# A helical minibinder against a Roseovarius phasin

The surface this binder covers is mostly helical and rich in methionine, leucine and aromatic side chains, with a short loop and an acidic stretch among them. It belongs to a phasin domain-containing protein from Roseovarius.

Target sequence: MTKKKSTSEMPENFSNIVKSMQSAITANPLIAPQAEHFWKTQEQLLDTAETFTRSWFQRRHEATRTAMIAARESAEKERANPAEAFQTIAEWQRHSMERMVEDAREWLEMVSRCAGIAAVSEIEAAEDVMQEAQKTTKAAKSEPV

Starting binder, with three helices: DDDTSTVSSTLSLAIALILEVIASIREFFAGDTDPEALDEGEDLVLKFIKYLRNMKKNVKNPEDVREAYLEALEDASDKLEDIAEKALRDS

Predicted structure:
Amino acid sequence: MTKKKSTSEMPENFSNIVKSMQSAITANPLIAPQAEHFWKTQEQLLDTAETFTRSWFQRRHEATRTAMIAARESAEKERANPAEAFQTIAEWQRHSMERMVEDAREWLEMVSRCAGIAAVSEIEAAEDVMQEAQKTTKAAKSEPV
Amino acid sequence: DDDTSTVSSTLSLAIALILEVIASIREFFAGDTDPEALDEGEDLVLKFIKYLRNMKKNVKNPEDVREAYLEALEDASDKLEDIAEKALRDS
């Protein structure tokens, strides 16, 4: 019995996430008094996402490359020294665990950074609205006759 | 709430949900992964980010931005399904 859980469930789980995101985007209009502020926030979020993505895939490529090396070395050692062949595989697995820890750390850092960017964006937007209201109030009071 | 705060919060939410798509791709590739599928997945995610980054230059008003996000998500979803199906056939 071979279960392809990740592949069988992947289209359904992914579809649910995409539908949720489409609903959220559709329900929330994108109206901005300052286009520059809107695009600044998007750029910061995308920079953060790209940094994580490149680092994560770099670790995946390293995992794949080193797995091939470990498999080759283990096969070469297997006849003469099966204990060393096993140790070669075990060492690769240990490094794989270290990569998983780093994956989790960098994910949490990315989420935290994005939350901070969003919070700063809301503060800056509120300041812009207050500043605009203040200018309107001052203009009304200081109009000469 | 404030129109400016609502738009900024909506954009931040949309980007965070797009990052959830990236997380889903990450989860798909976390296991045993064919090197070609890994390269294709990487290319997909980076092109998706690049497309979103370029919207500033190509999209003139906010309603077009919403449609561009929706189109990008649908396209990324379709392409990821194609990569997953190819990986299954090849394994």

The structures are computed, and each verdict comes from a prediction about the interface, not from a measured affinity. We compare every variant with the running best. Mutated residues are always the binder's, and the partners they touch are the target's.

## The first and second helices

We begin with Leu11 to Val and Ile18 to Glu, both in the first helix. Leu11 rests against Phe38, Thr41 and Gln42, while Ile18 has no lasting partner. Predicted affinity is lower. The binder shifts, Val11 touches Ala118 instead, and Glu18 hydrogen-bonds to Gln42 beside Leu45. Lost hydrophobic contact, or a charge on a greasy surface, may outweigh that bond.

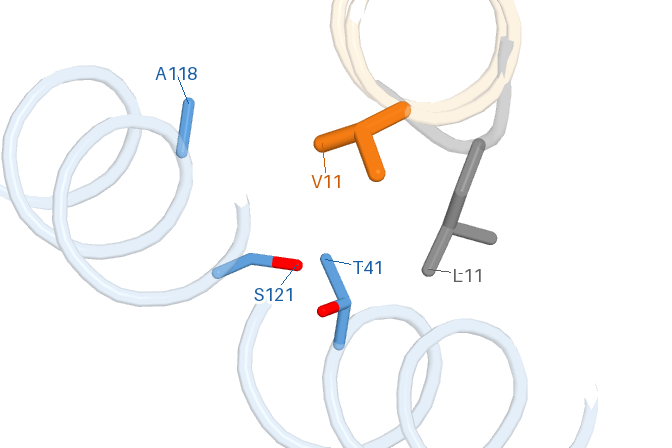
Leu11 to Val near Thr41, Ala118 and Ser121, with the old side chain gray, the new one orange and target residues blue. Each close-up shows one of several predicted models, with close polar atoms joined by dashes; the discussion ignores those that don't recur across predictions.

Next come Lys56 to Arg, in the second helix against Trp39, and Glu74 to Ser, in the third helix grazing Gln22. The pair is predicted to be neutral, and we keep the starting design. Ser74 has no regular partner, while Arg56 still lies on Trp39, as either long, basic side chain plausibly can.

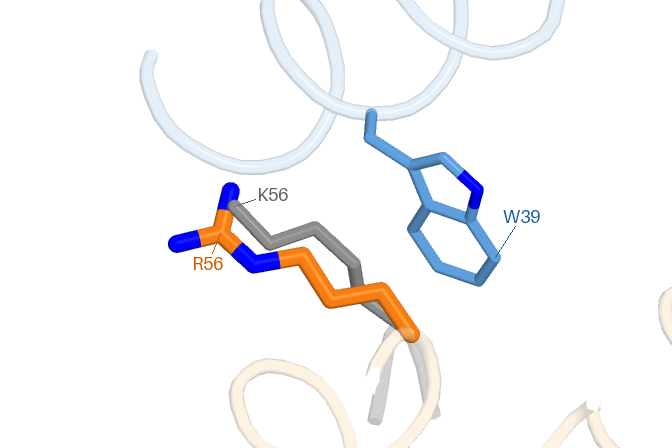
Lys56 to Arg beside Trp39.

Now take Arg26 to Ala and Val45 to Ile. Arg26 lies among Phe52, Trp56 and Trp107, and Val45 meets Thr53 and Phe57. This variant is predicted to improve binding and becomes the running best. Ala26 touches only Trp56, while Ile45 keeps both partners. Removing a bulky charge from the aromatic cluster could help, as could isoleucine's extra carbon.

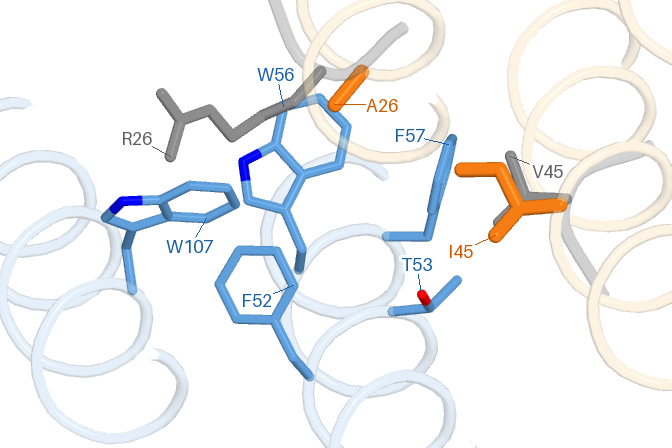
Arg26 to Ala and Val45 to Ile among Phe52, Thr53, Trp56, Phe57 and Trp107.

Building on that, we try Leu19 to Ile and Phe29 to Leu. Leu19 contacts Trp107 and Met110, and Phe29 brushes Trp56 and Phe57. The changes are expected to hurt. Leu29 settles on Phe57, but Ile19 loses Met110, perhaps because branching nearer the backbone alters its reach.

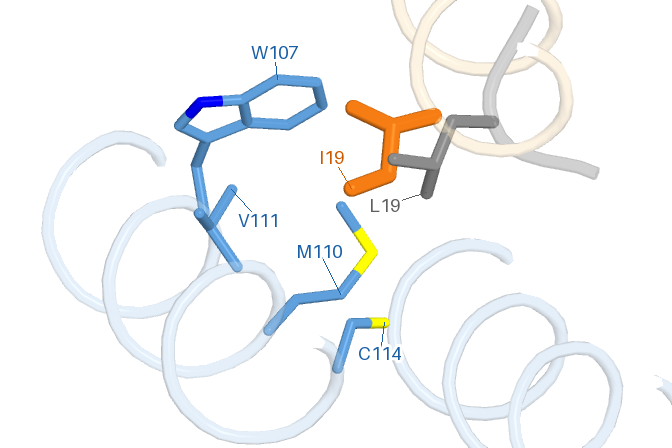
Leu19 to Ile near Trp107, Met110, Val111 and Cys114.

Another variant combines Leu13 to Val, Ile22 to Glu and Leu46 to Phe. Leu13 touches Ala24, Ile25 and Asn28; Ile22 touches Ala49 and Phe52; the binder's Leu46 spans Glu50, Thr53 and Arg54. Together they are expected to reduce affinity. In a shifted pose, Phe46 retains its partners, Val13 only skims Asn28, and Glu22 trades Ala49 for a hydrogen bond to Thr53. Thinner hydrophobic packing along the first helix is a plausible cause.

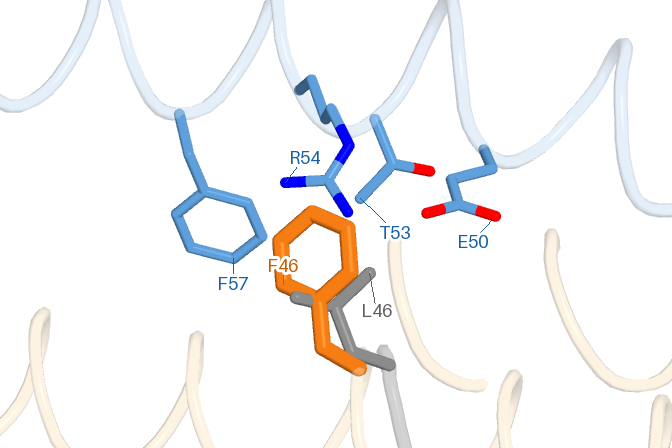
Leu46 to Phe beside Glu50, Thr53, Arg54 and Phe57.

## The faces toward Phe57 and the target's loop

Consider Ala16 to Ser, Asp39 to Ile and Glu42 to Gly. Ala16 just reaches Met21, Asp39 hydrogen-bonds to His61, and Glu42 leans on Phe57. Predicted affinity is far lower. No reliable arrangement of the complex emerges, so we cannot read new contacts. Isoleucine cannot make aspartate's hydrogen bond, and glycine may loosen the second helix.

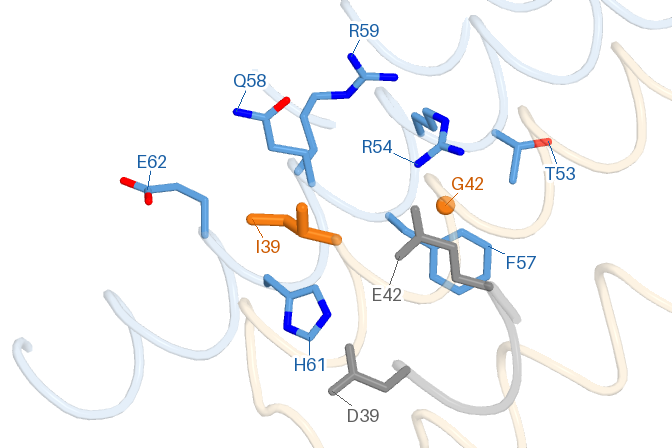
Asp39 to Ile and Glu42 to Gly, laid onto the earlier pose near Arg54, Phe57 and His61.

Then we have Phe29 to Tyr, Pro62 to Gly and Arg66 to Pro. Phe29 lightly touches Trp56 and Phe57. In the third helix, Pro62 sits on Leu30 and Ile31, and Arg66 hydrogen-bonds to the backbone of Ile25 and Asn28. The set is predicted to be strongly deleterious. The binder docks differently, and none of the new residues holds a contact. Proline cannot supply arginine's hydrogen bonds and probably distorts the helix.

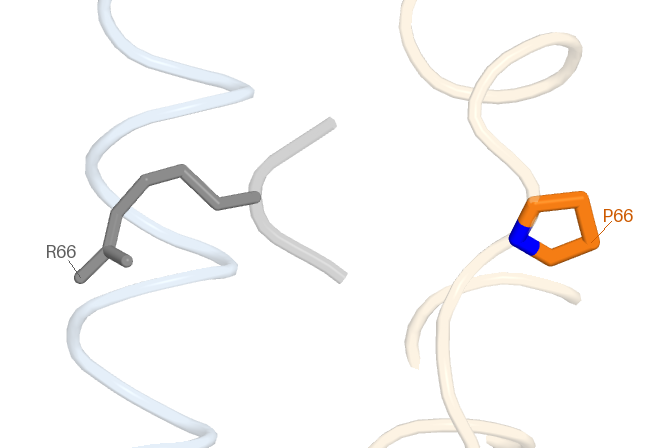
Arg66 to Pro, with the old binder laid onto the new pose and no target residue near enough to draw.

Ser8 to Leu, Leu46 to Arg and Leu88 to Phe come together. Ser8 hydrogen-bonds to Glu122, the binder's Leu46 lies across Glu50, Thr53 and Arg54, and Leu88 has no fixed partner. We expect these to hurt badly. Phe88 finds Thr7, but Leu8 merely leans on Glu122 and Arg46 disengages, possibly repelled by Arg54.

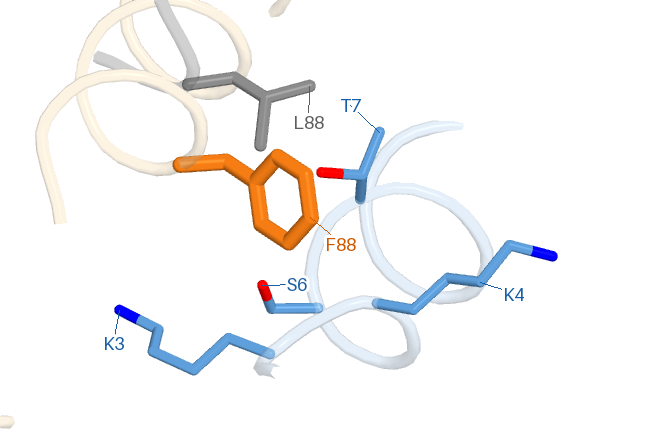
Leu88 to Phe near Lys3, Lys4, Ser6 and Thr7.

Now for Gly41 to Tyr, Leu46 to Glu and Ser77 to Tyr. Gly41 grazes Phe57, the binder's Leu46 covers the same patch around Thr53, and Ser77 meets Val18. They are predicted to impair binding severely. The complex has no trustworthy pose, so explanations are tentative: two large rings replace tiny residues, and the new glutamate could clash in charge with Glu50.

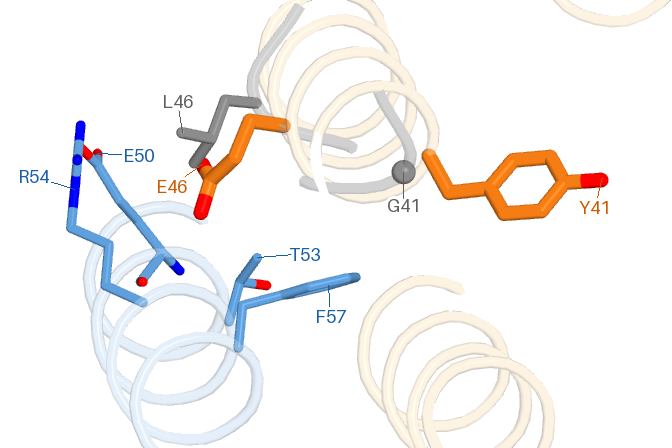
Gly41 to Tyr and Leu46 to Glu, laid onto the earlier pose near Glu50, Thr53, Arg54 and Phe57.

We turn to Ser9 to Glu and Asp39 to Tyr. Ser9 brushes Asn28, and Asp39 has its hydrogen bond to His61. Here predicted affinity is lower. Glu9 finds no partner, and Tyr39 rests on His61 without that bond. The pose shifts and the binder's Thr10 and Leu13 lose contacts, which may account for the cost.

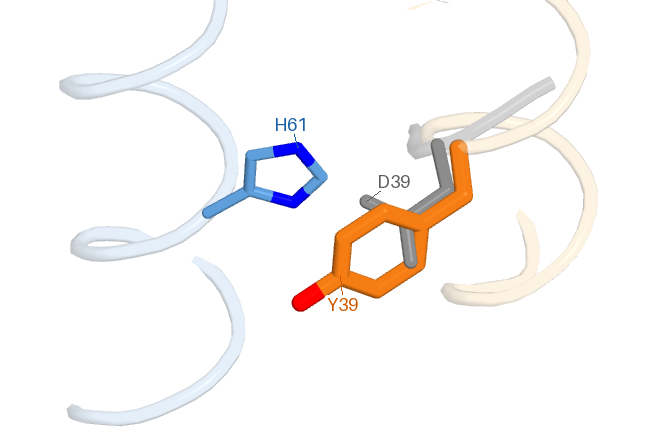
Asp39 to Tyr beside His61.

Take Ala26 to Val, Glu42 to Lys and Leu46 to Tyr. The old residues touch Trp56, Phe57 and the patch around Thr53, respectively. This combination is expected to enhance affinity, and it becomes the running best. Val26 stays on Trp56, Lys42 on Phe57 and Tyr46 on Thr53. Farther away, the binder's Thr6 gains Leu30 and Ile31, and its Thr10 hydrogen-bonds to the Ile31 backbone. Valine adds hydrophobic surface and lysine may suit an aromatic face, but we cannot apportion the credit.

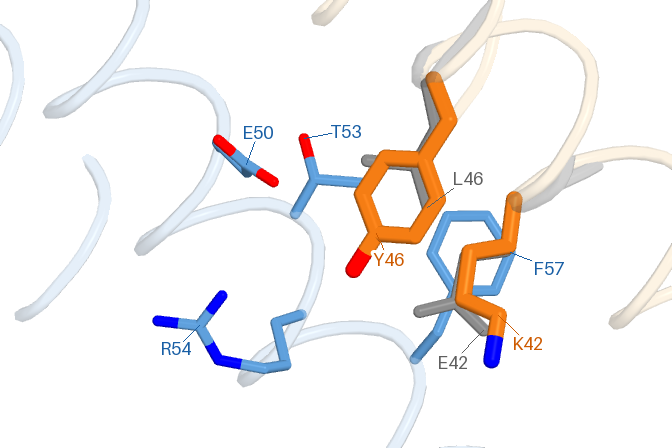
Glu42 to Lys and Leu46 to Tyr near Glu50, Thr53, Arg54 and Phe57.

## Along the first helix and its neighbors

From there we try Ile15 to Pro, Ser24 to Ala and Phe29 to Met, at positions touching Leu45, Phe14 and Trp56, respectively. The variant is predicted to be highly deleterious. All three lose contact as the binder shifts, and its N-terminal end slips off Leu30 and Ile31. Proline in mid-helix is the likeliest cause, though it is not tested alone.

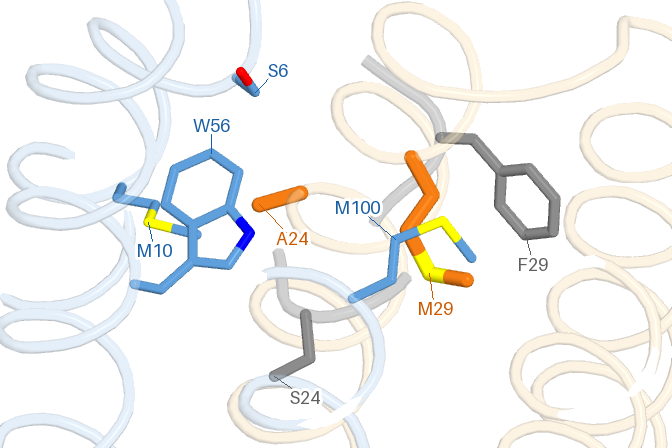
Ser24 to Ala and Phe29 to Met, with the old binder laid onto the new pose near Met10 and Trp56.

Next are Leu11 to Phe, Asp32 to Ser and Gly41 to Gln. Leu11 nestles among Phe38, Thr41 and Ala118, while Asp32, in a loop, skims Thr64 and Gly41 skims Phe57. Predicted affinity is much lower. The binder moves, leaving all three without stable partners. Position 11 may be sized for leucine, and position 41 may have little spare room.

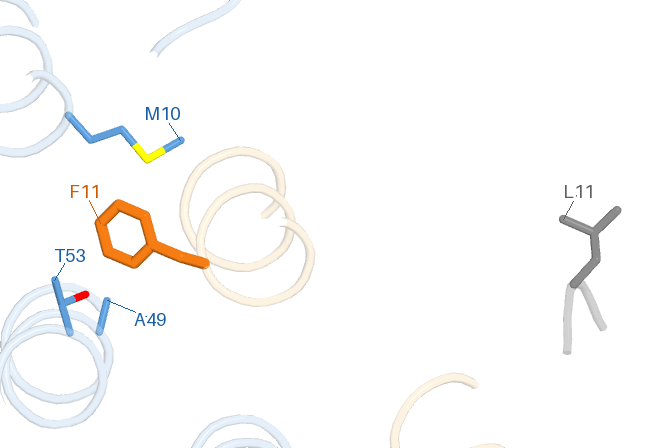
Leu11 to Phe, with the old binder laid onto the new pose near Met10, Ala49 and Thr53.

We follow with Ile15 to Tyr, Ser24 to Val and Lys42 to Met, where the existing partners are Leu45, Phe14 and Phe57. These are expected to reduce affinity sharply. Tyr15 adds Cys114 and Ala115, Val24 moves to Asn13, and Met42 stays on Phe57. The larger side chains may displace the first helix, which loses contacts with Leu30 and Ile31.

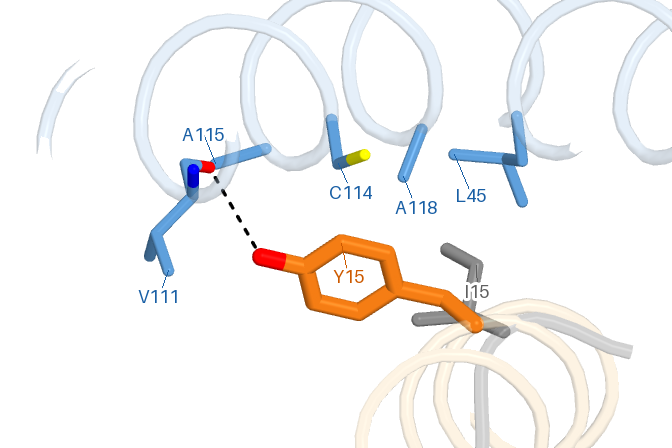
Ile15 to Tyr among Leu45, Val111, Cys114, Ala115 and Ala118.

Leu17 to Phe and Ser77 to Phe alter residues resting on Met21 and Phe14, respectively. The pair is predicted to impair binding greatly. In the shifted complex, Phe17 meets Ile17, Phe77 has no steady partner, and contacts with Ile31 are lost. As with tyrosine earlier, a ring at position 77 may be too large.

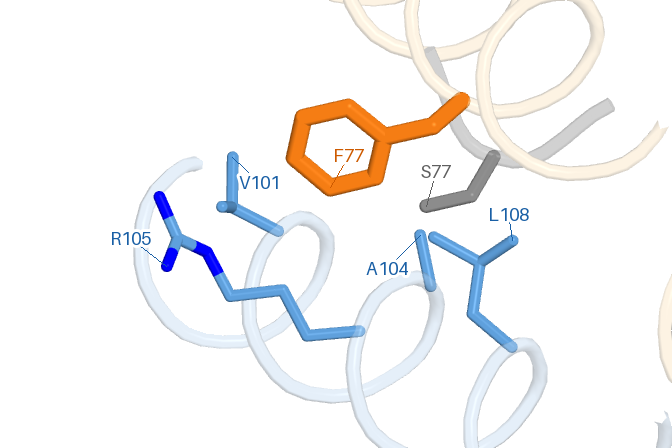
Ser77 to Phe, with the old binder laid onto the new pose near Val101, Ala104, Arg105 and Leu108.

Consider also Val7 to Ala, Phe28 to His and Ala84 to Glu. Val7 touches Ile31, Phe28 covers Met10, and Ala84 has no regular partner. The trio is expected to hurt considerably. Ala7 makes a backbone hydrogen bond to Asn28 and Glu84 reaches Thr7 and Pro11, but His28 leaves Met10 and the binder loses packing on Leu30 and Ile31. Those hydrophobic losses probably outweigh the gains.

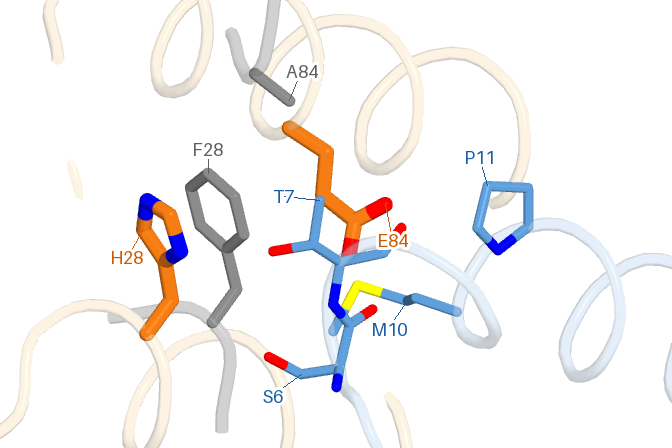
Phe28 to His and Ala84 to Glu near Ser6, Thr7, Met10 and Pro11.

## The whole interface

The best design overall carries Arg26 to Val, Glu42 to Lys, Val45 to Ile and Leu46 to Tyr. Its modelled interface is confident, and its predicted affinity is far higher than at the start.

Final sequence: DDDTSTVSSTLSLAIALILEVIASIVEFFAGDTDPEALDEGKDLIYKFIKYLRNMKKNVKNPEDVREAYLEALEDASDKLEDIAEKALRDS

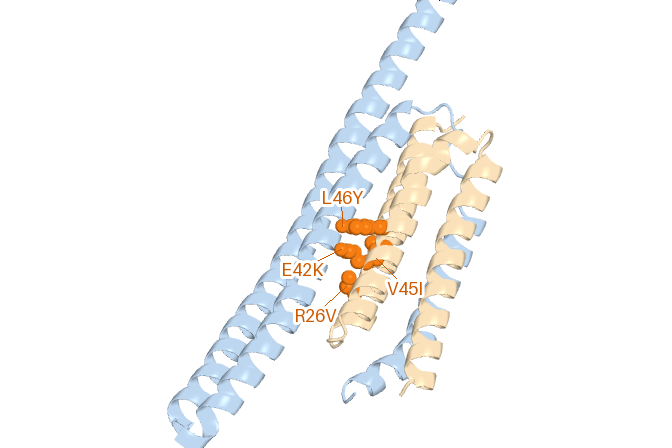
The final complex, with the target pale blue, the binder pale orange and side chains that differ from the start as orange spheres.

So what does this target want? Mutations come in groups, so the lessons for single positions are inferences. The predictions favor an intact first helix with medium-sized aliphatic residues at binder positions 11, 13, 15, 17, 19 and 22, and phenylalanines at 28 and 29 against Met10 and Trp56. They favor a compact hydrophobic residue at 26, and lysine, isoleucine and tyrosine at 42, 45 and 46, over Phe57 and Thr53.

The target's Leu30 and Ile31 are best kept covered by the binder's Thr6, Val7, Thr10 and Pro62. Polar contacts complete the favored design: the binder's Ser8 to Glu122, Asp39 to His61, Arg53 to Glu43, Asp47 and Glu50, and Arg66 to the backbone around Ile25.

The predictions argue against new prolines or glycines in the helices, bulky residues at 41 and 77, charges at 18, 22 and 46, and contacts gained at the price of shifting the whole binder.